Biochemist: A lone phenylalanine lies with two histidines on the strands of this site, in a HIT family protein from a Candidatus Saccharibacteria bacterium.

The target is: MSCEICPIISNPHPEELRLRVIEGEHWVATLRGNDQTLPGTSFITARRHVESLSSLTPSEQLEFFDIHAQLERAIMQAFGAAVINTSCLMNLAFREEDPEPHVHWHLKPRYAEPIEFAGHTFLDPEFGSYLSGSYPRKIVDDAVLNAIATKIKASLS

The starting 74-residue minibinder is: SVEEALERFERYLAEGDLARAREAAREIVKLYDELLPDDDNPNVARYALRSDDPEERLRMIRRLARRVLRELRR

Computed backbone of the complex, before any changes:
């Protein structure tokens, strides 16, 4: 199997389960590890190996928006995000000779003002624009990652 | 460099020196984390370091190193 996402979903390392802020029937919402330049940056990943949005079942479609709504509200409550930019980007699969894309969504909270959390200042470097990629990334340790995940989970209803 | 780290990873893994292979893999993952594209896959680098299957780990670490090299050329 050349899909690198399938094993992450079906056979997770136990220590990584802390980053799963929501586990649904069809989707797993997981905090992005390490890079938290935008606090709450997350993935919502399909449990099934599905290769396009058009191939999602109606149940998968409905549950995605329910999970997204919960996660969006929780991130806004936890950290004061102004908006969540959500996209289904599968570009890395197509850098392989035999691509096997696996549907997952990137959630990028955007911040109009700097925030302070767990001893860190987080600043959205390009609020109001797409991210150019020319800024230093904020890599946080596992203690700060777990604190972010805990705050999001505490903000779920 | 990522090329040097990958060469060390593959050499040490072939020699059975798992401690030094892990150090080389951590160096590749550190560079990957610092250079992550905006459309990266869900936590693949973290998973690669924790895999208990040597063939899976080798395949995944090679893939990460190749991505680092491509990112440095952009």
């Amino acid at each position: 199997m050349s899909c690198e996402i399938c094993p992450i979903i079906s056979n997770p390392h136990p220590e990584e389960l802390r980053l799963r802020v929501i586990e649904g029937e069809h989707w797993v919402a997981t905090l992005r590890g390490n890079d938290q330049t935008l606090p709450g940056t997350s993935f919502i990943t399909a449990r099934r190996h599905v290769e396009s949005l058009s191939s999602l079942t109606p149940s998968e479609q409905l549950e995605f928006f329910d999970i997204h709504a919960q996660l969006e509200r929780a991130i806004m409550q936890a950290f004061g995000a102004a908006v969540i930019n959500t996209s289904c980007l599968m570009n890395l699969a197509f850098r392989e000779e035999d691509p096997e894309p696996h549907v997952h969504w990137h959630l990028k909270p955007r911040y109009a003002e700097p925030i302070e959390f767990a001893g860190h200042t987080f600043l959205d470097p390009e609020f109001g624009s797409y991210l150019s990629g020319s800024y230093p990334r904020k890599i946080v340790d596992d203690a700060v990652l777990n604190a972010i995940a805990t705050k999001i989970k505490a903000s779920l209803s | 460099s990522v090329e040097e780290a990958l060469e060390r990873f593959e050499r040490y893994l072939a020699e059975g020196d798992l401690a030094r292979a892990r150090e080389a893999a951590r160096e590749i993952v550190k560079l990957y984390d610092e250079l992550l594209p905006d459309d990266d896959n869900p936590n693949v680098a973290r998973y690669a370091l924790r895999s208990d299957d040597p063939e899976e780990r080798l395949r995944m670490i090679r893939r990460l190193a190749r991505r680092v090299l491509r990112e440095l050329r952009r």

Structural biologist: All structures and outcomes here are computed, not measured, and real binding may differ. Each trial alters the incumbent, the best binder so far.

Biochemist: Is the M60Q variant predicted to be the better binder?

Structural biologist: No, far worse. M60, in helix 4, has no steady target contact, and glutamine only grazes target E4 and P7. Binder L36 and D39 lose contacts, so the cost may be indirect.

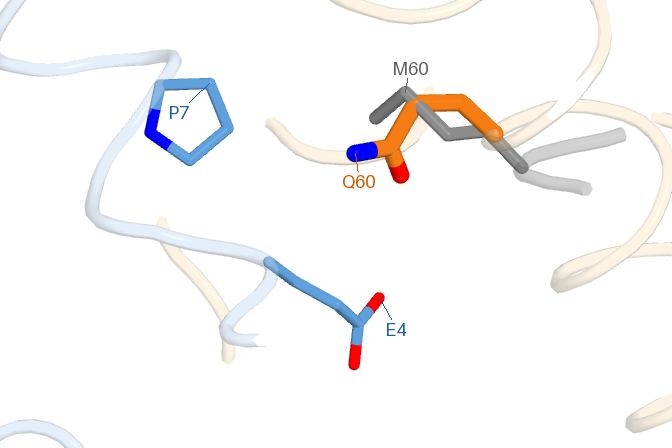
M60Q, with the old side chain gray, the new one orange, and target E4 and P7 blue. The close-ups each come from a single predicted structure, whose polar contacts are dashed; the text counts only contacts that most of the models share.

Biochemist: Will N43A let the binder engage the target more strongly?

Structural biologist: No, far less strongly, by prediction. Loop residue N43 hydrogen-bonds to the backbone of target L31 and G33. Alanine's side chain cannot, and the variant has no reliable placement, suggesting that asparagine anchors the loop.

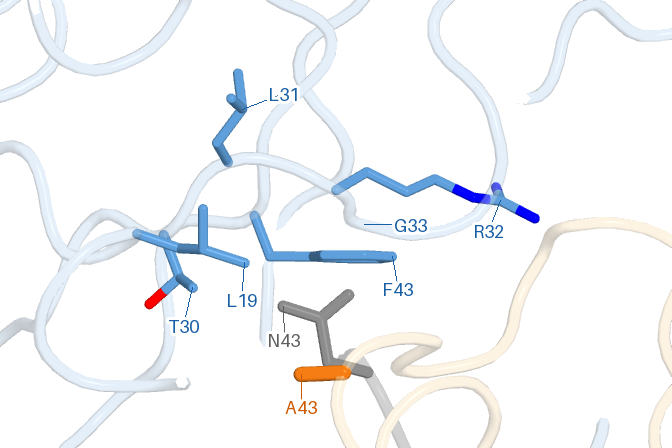
N43A with target L31, R32 and G33.

Biochemist: Does R70E compromise recognition of the target?

Structural biologist: No, predicted recognition improves. R70, in helix 4, lies against target R95, pairing two positive charges. Glutamate forms a salt bridge instead, probably turning repulsion into attraction. R70E joins the incumbent.

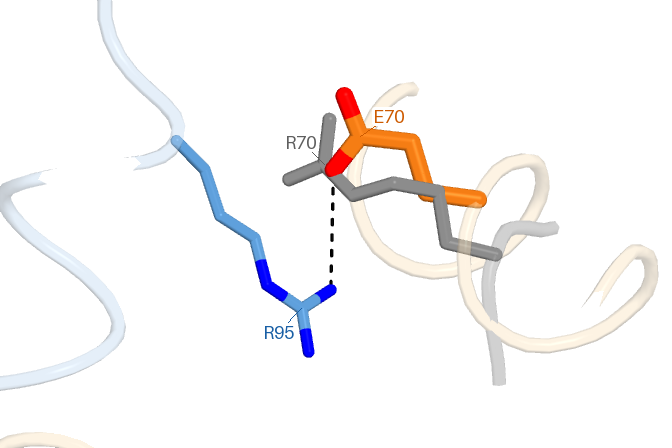
R70E with target R95.

Biochemist: Does E56M make this binder stickier?

Structural biologist: No, it is modelled as less sticky. In helix 4, methionine settles against target P7, which glutamate only brushes. However, binder D38 loses its bonds to target H106 and R137, which may outweigh that packing.

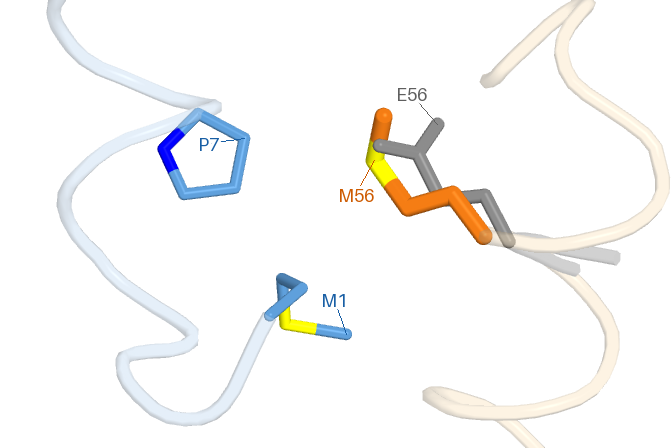
E56M with target M1 and P7.

Biochemist: Is the R46D variant stronger than the incumbent?

Structural biologist: No, predicted weaker. R46, in helix 3, rests on target G33 and forms salt bridges with target E16 and D142. Short, negative aspartate holds no steady contact in this acidic patch, and binder R50 also loses target E16.

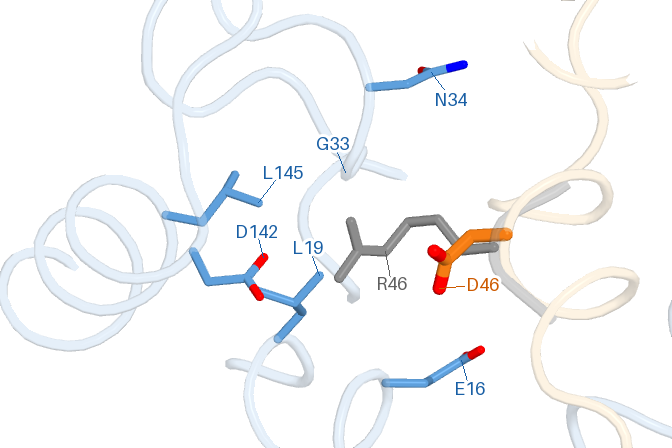
R46D with target E16, G33 and D142.

Biochemist: Is R46K predicted to give a better binder?

Structural biologist: No, a far worse one. Lysine keeps target G33 and D142, but it and binder R50 both lose target E16. Positive charge alone seems insufficient, though the contacts don't explain why lysine fares worse than aspartate.

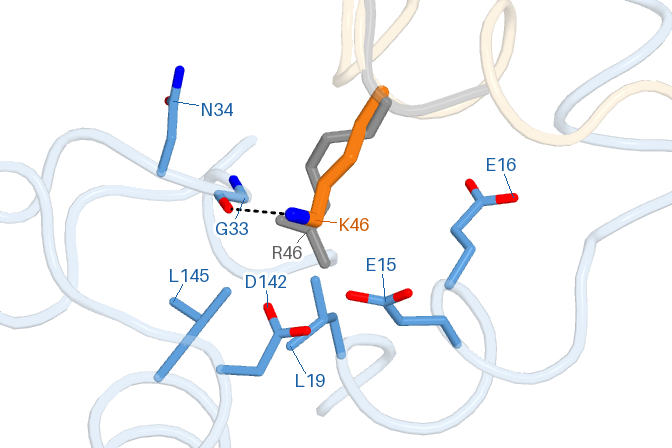
R46K with target E16, G33 and D142.

Biochemist: Will D33E/P37L let it engage more strongly?

Structural biologist: Yes, more strongly in the prediction. E33, in helix 2, keeps the hydrogen bond to target N34. Where the loop proline hardly meets the target, L37 packs against target L92 and hydrogen-bonds through its backbone to target R32. Binder L36 gains packing on target D35, R137 and I139. The loop may sit better without proline, but neither replacement is tested alone. Both join the incumbent.

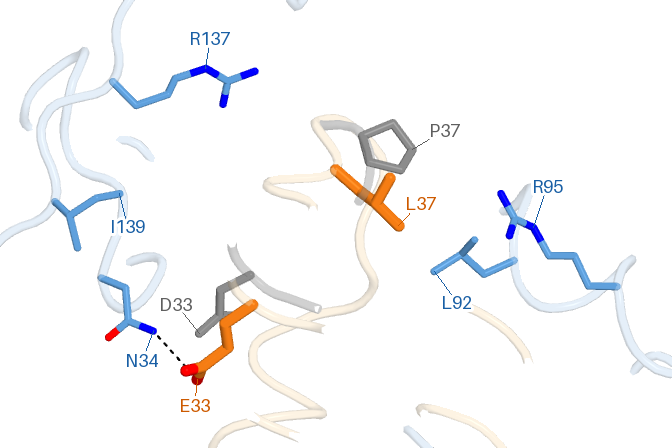
D33E/P37L with target N34, L92, R137 and I139.

Biochemist: Does D39H/R59S compromise recognition?

Structural biologist: Yes, predicted recognition suffers greatly. Loop residue D39 touches target L89 and hydrogen-bonds to target N91; histidine trades these for target L92. In helix 4, serine loses arginine's contact with target S2. Either replacement could be responsible.

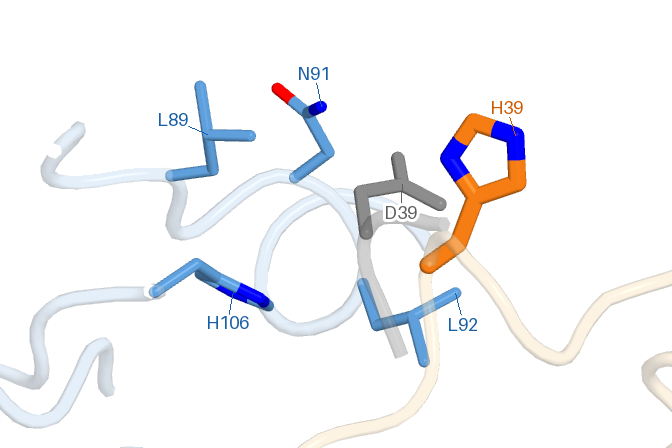
D39H with target L89, N91 and L92.

Biochemist: Does R46F make the binder stickier?

Structural biologist: No, it is expected to be far less sticky. The ring contacts target E15, L19, G33, N34 and L145 but cannot form salt bridges. Hydrophobic packing apparently cannot substitute for them.

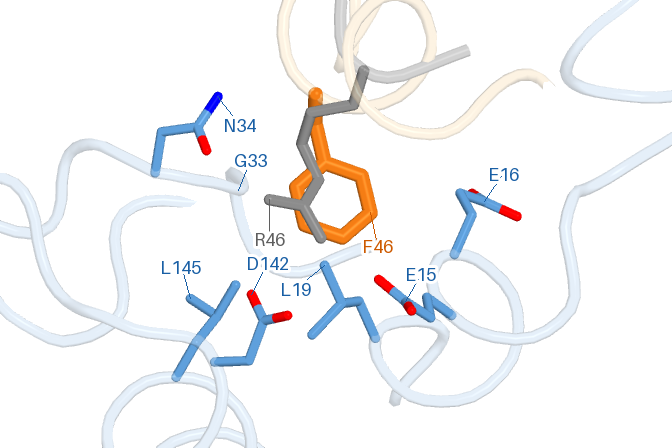
R46F with target E16, L19, D142 and L145.

Biochemist: Is the R46D/R50Y variant stronger than the incumbent?

Structural biologist: No, predicted far weaker. R50, also in helix 3, forms salt bridges with target E15 and E16. Tyrosine touches target H13 and E15 without pairing charges, while D46 only skims the target. Removing both arginines probably leaves the acidic patch uncompensated.

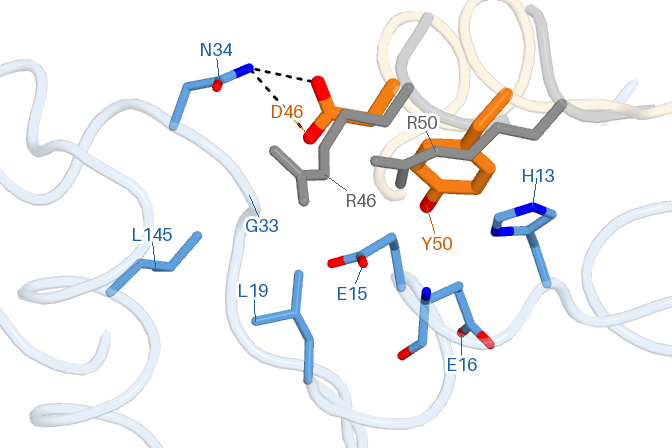
R46D/R50Y with target H13, E15 and E16.

Biochemist: Is D39S/N41L predicted to bind better?

Structural biologist: No, far worse. Serine exchanges target L89 and N91 for a backbone hydrogen bond to target H106. Loop residue N41 hydrogen-bonds to target E4 and touches target I5 and L92; leucine retains only L92. This trial cannot separate their effects.

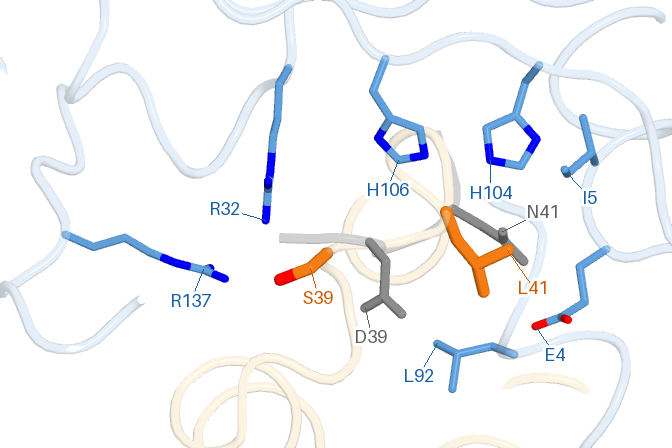
D39S/N41L with target E4, I5, L92 and H106.

Biochemist: Will R46E let it engage more strongly?

Structural biologist: No, far less strongly, as modelled. Glutamate keeps the hydrogen bond to target N34 but loses the salt bridges to target E16 and D142, which probably repel it.

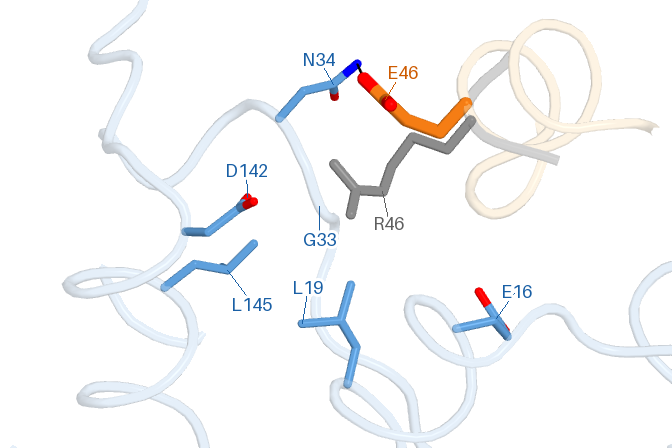
R46E with target E16, N34 and D142.

Biochemist: Does R46Y/Y47I compromise recognition?

Structural biologist: Yes, predicted recognition declines. Y46 packs like phenylalanine, without salt bridges. Next to it, isoleucine keeps target I8 and gains target H13 and E16, but loses target P7, P12 and the hydrogen bond to target N11's backbone. The contacts don't explain why this costs less than R46F.

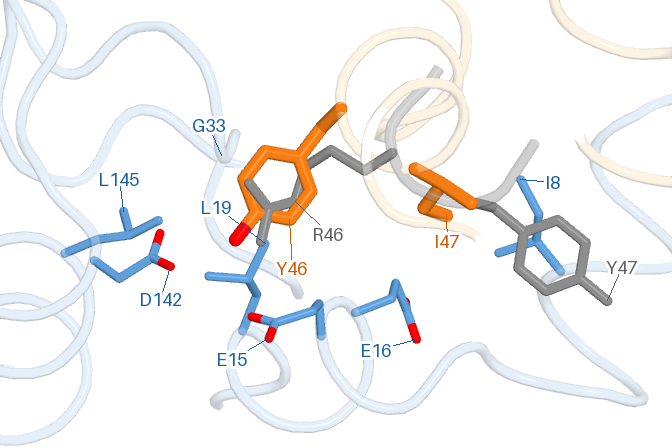
R46Y/Y47I with target I8, E16, L19 and L145.

Biochemist: Does R50N/R63N make the binder stickier?

Structural biologist: No, far less sticky, by prediction. N50 hydrogen-bonds to target H13 and E15 but forms no salt bridges. R63, in helix 4, pairs with target E4 and E96 and bonds to target S2's backbone; asparagine scarcely reaches E4. Lost charge pairing at either position could matter.

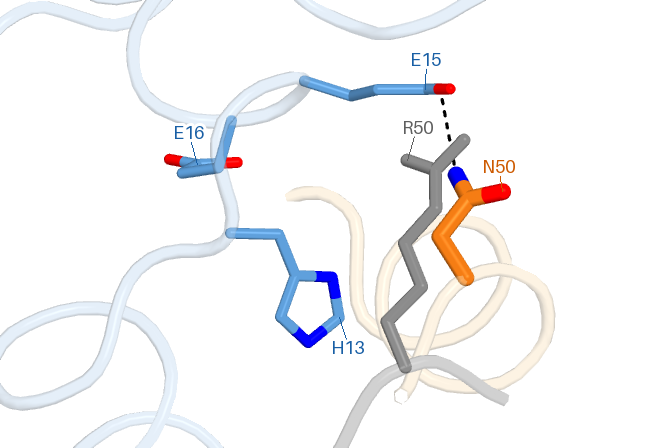
R50N with target H13, E15 and E16.

Biochemist: Is the Y32H/Y47E variant stronger than the incumbent?

Structural biologist: No, computed to be far weaker. Position 32, in helix 2, only grazes target L92 either way. E47 keeps target I8 but loses target P7, N11 and P12. That suggests the ring at 47 matters, although Y32H may contribute.

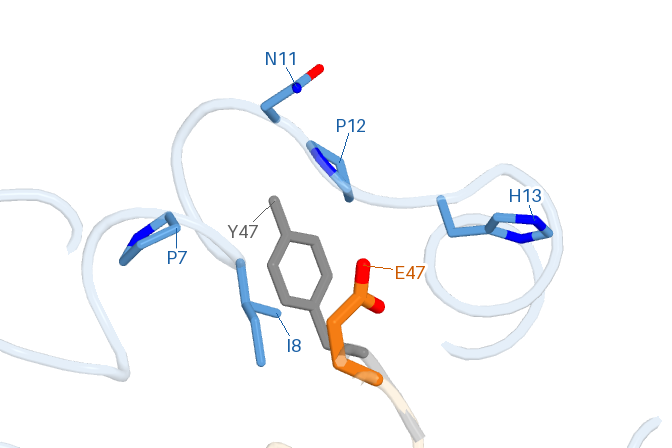
Y47E with target P7, I8, N11 and P12.

Biochemist: Is N41L alone predicted to bind better?

Structural biologist: No, far worse. Leucine again keeps target L92 and loses target E4 and I5, so it is damaging without D39S. It resembles asparagine in size, which points to the missing polar amide.

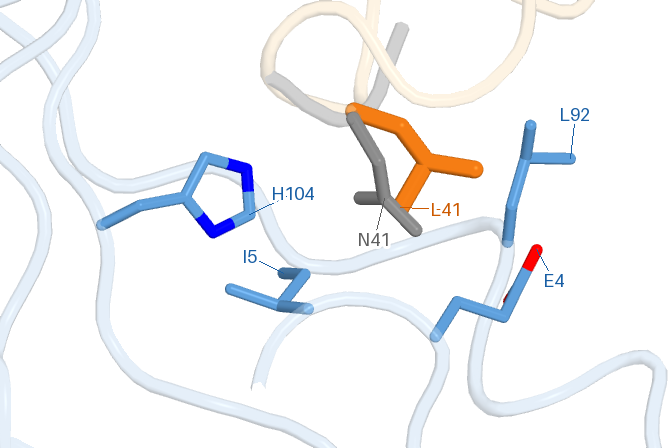
N41L with target E4, I5 and L92.

Biochemist: Will N41D/R46E let it engage more strongly?

Structural biologist: No, predicted engagement is far weaker. D41 loses the hydrogen bond to target E4, and E46 merely brushes target N34. Both put negative charge near target acids, a likely mismatch, and R46E is already costly alone.

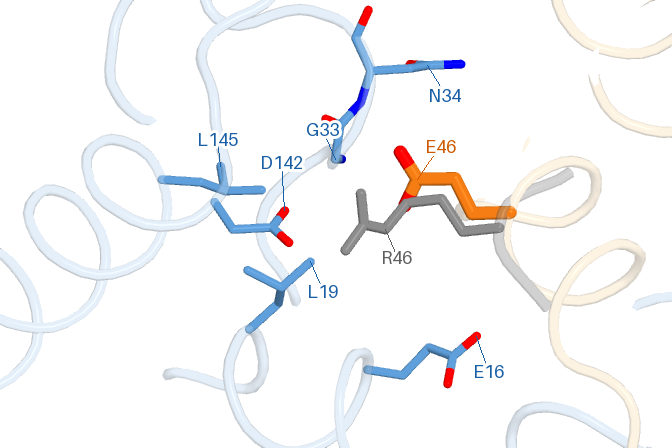
R46E with target E16, N34 and D142.

Biochemist: Does L37F/R63K compromise recognition?

Structural biologist: Yes, severely in the prediction. F37 keeps the backbone bond to target R32 but moves from target L92 to R137, which binder L36 loses. K63 retains target S2 and E4 but loses the salt bridge to target E96. Either change may account for it.

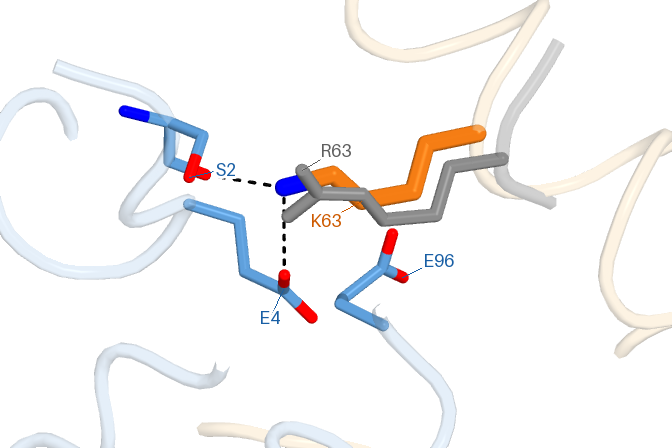
R63K with target S2, E4 and E96.

Biochemist: Does P42R make the binder stickier?

Structural biologist: No, it is predicted to be far less sticky. Loop residue P42 nestles against target I5, F43 and H104. With arginine, no dependable binding arrangement emerges; a long, charged side chain probably does not fit there.

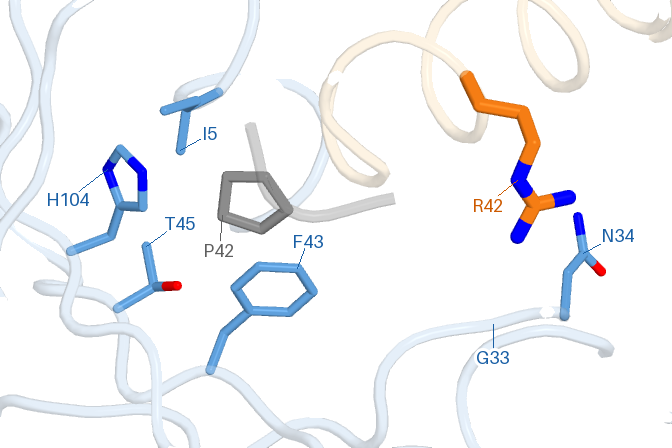
P42R laid onto the earlier design's pose, with target I5, F43 and H104.

Biochemist: Which design is best overall?

Structural biologist: D33E/P37L/R70E, predicted to bind far better than the start, with a confidently modelled interface.

Its sequence is: SVEEALERFERYLAEGDLARAREAAREIVKLYEELLLDDDNPNVARYALRSDDPEERLRMIRRLARRVLEELRR

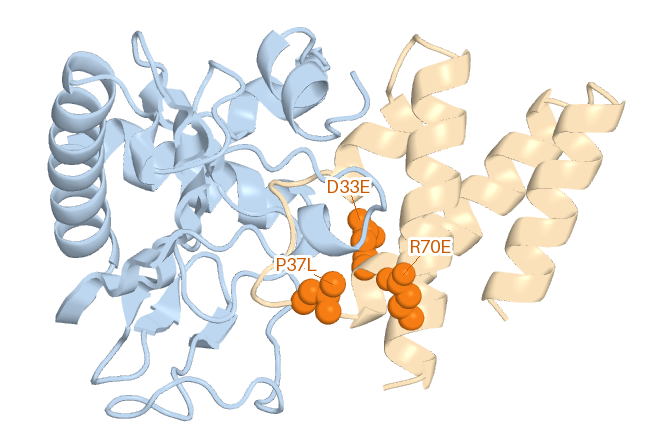
The final complex, target pale blue and binder pale orange, with side chains that differ from the start as orange spheres.

Biochemist: What does this target want from a binder?

Structural biologist: The predictions favor a closely fitted loop: compact P42 against target F43, and hydrogen-bonding asparagines at 41 and 43. E33 and L37 are favored as a pair. Charges should complement the target locally, with arginine at 46 facing target E16 and D142, and glutamate at 70 facing target R95. Binder D39, Y47, R50 and R63 also look worth keeping, though that evidence comes from paired replacements.

The predictions disfavor lysine, acids or aromatic rings at 46, glutamine at 60, methionine at 56, and trading the loop's hydrogen bonds for nonpolar side chains.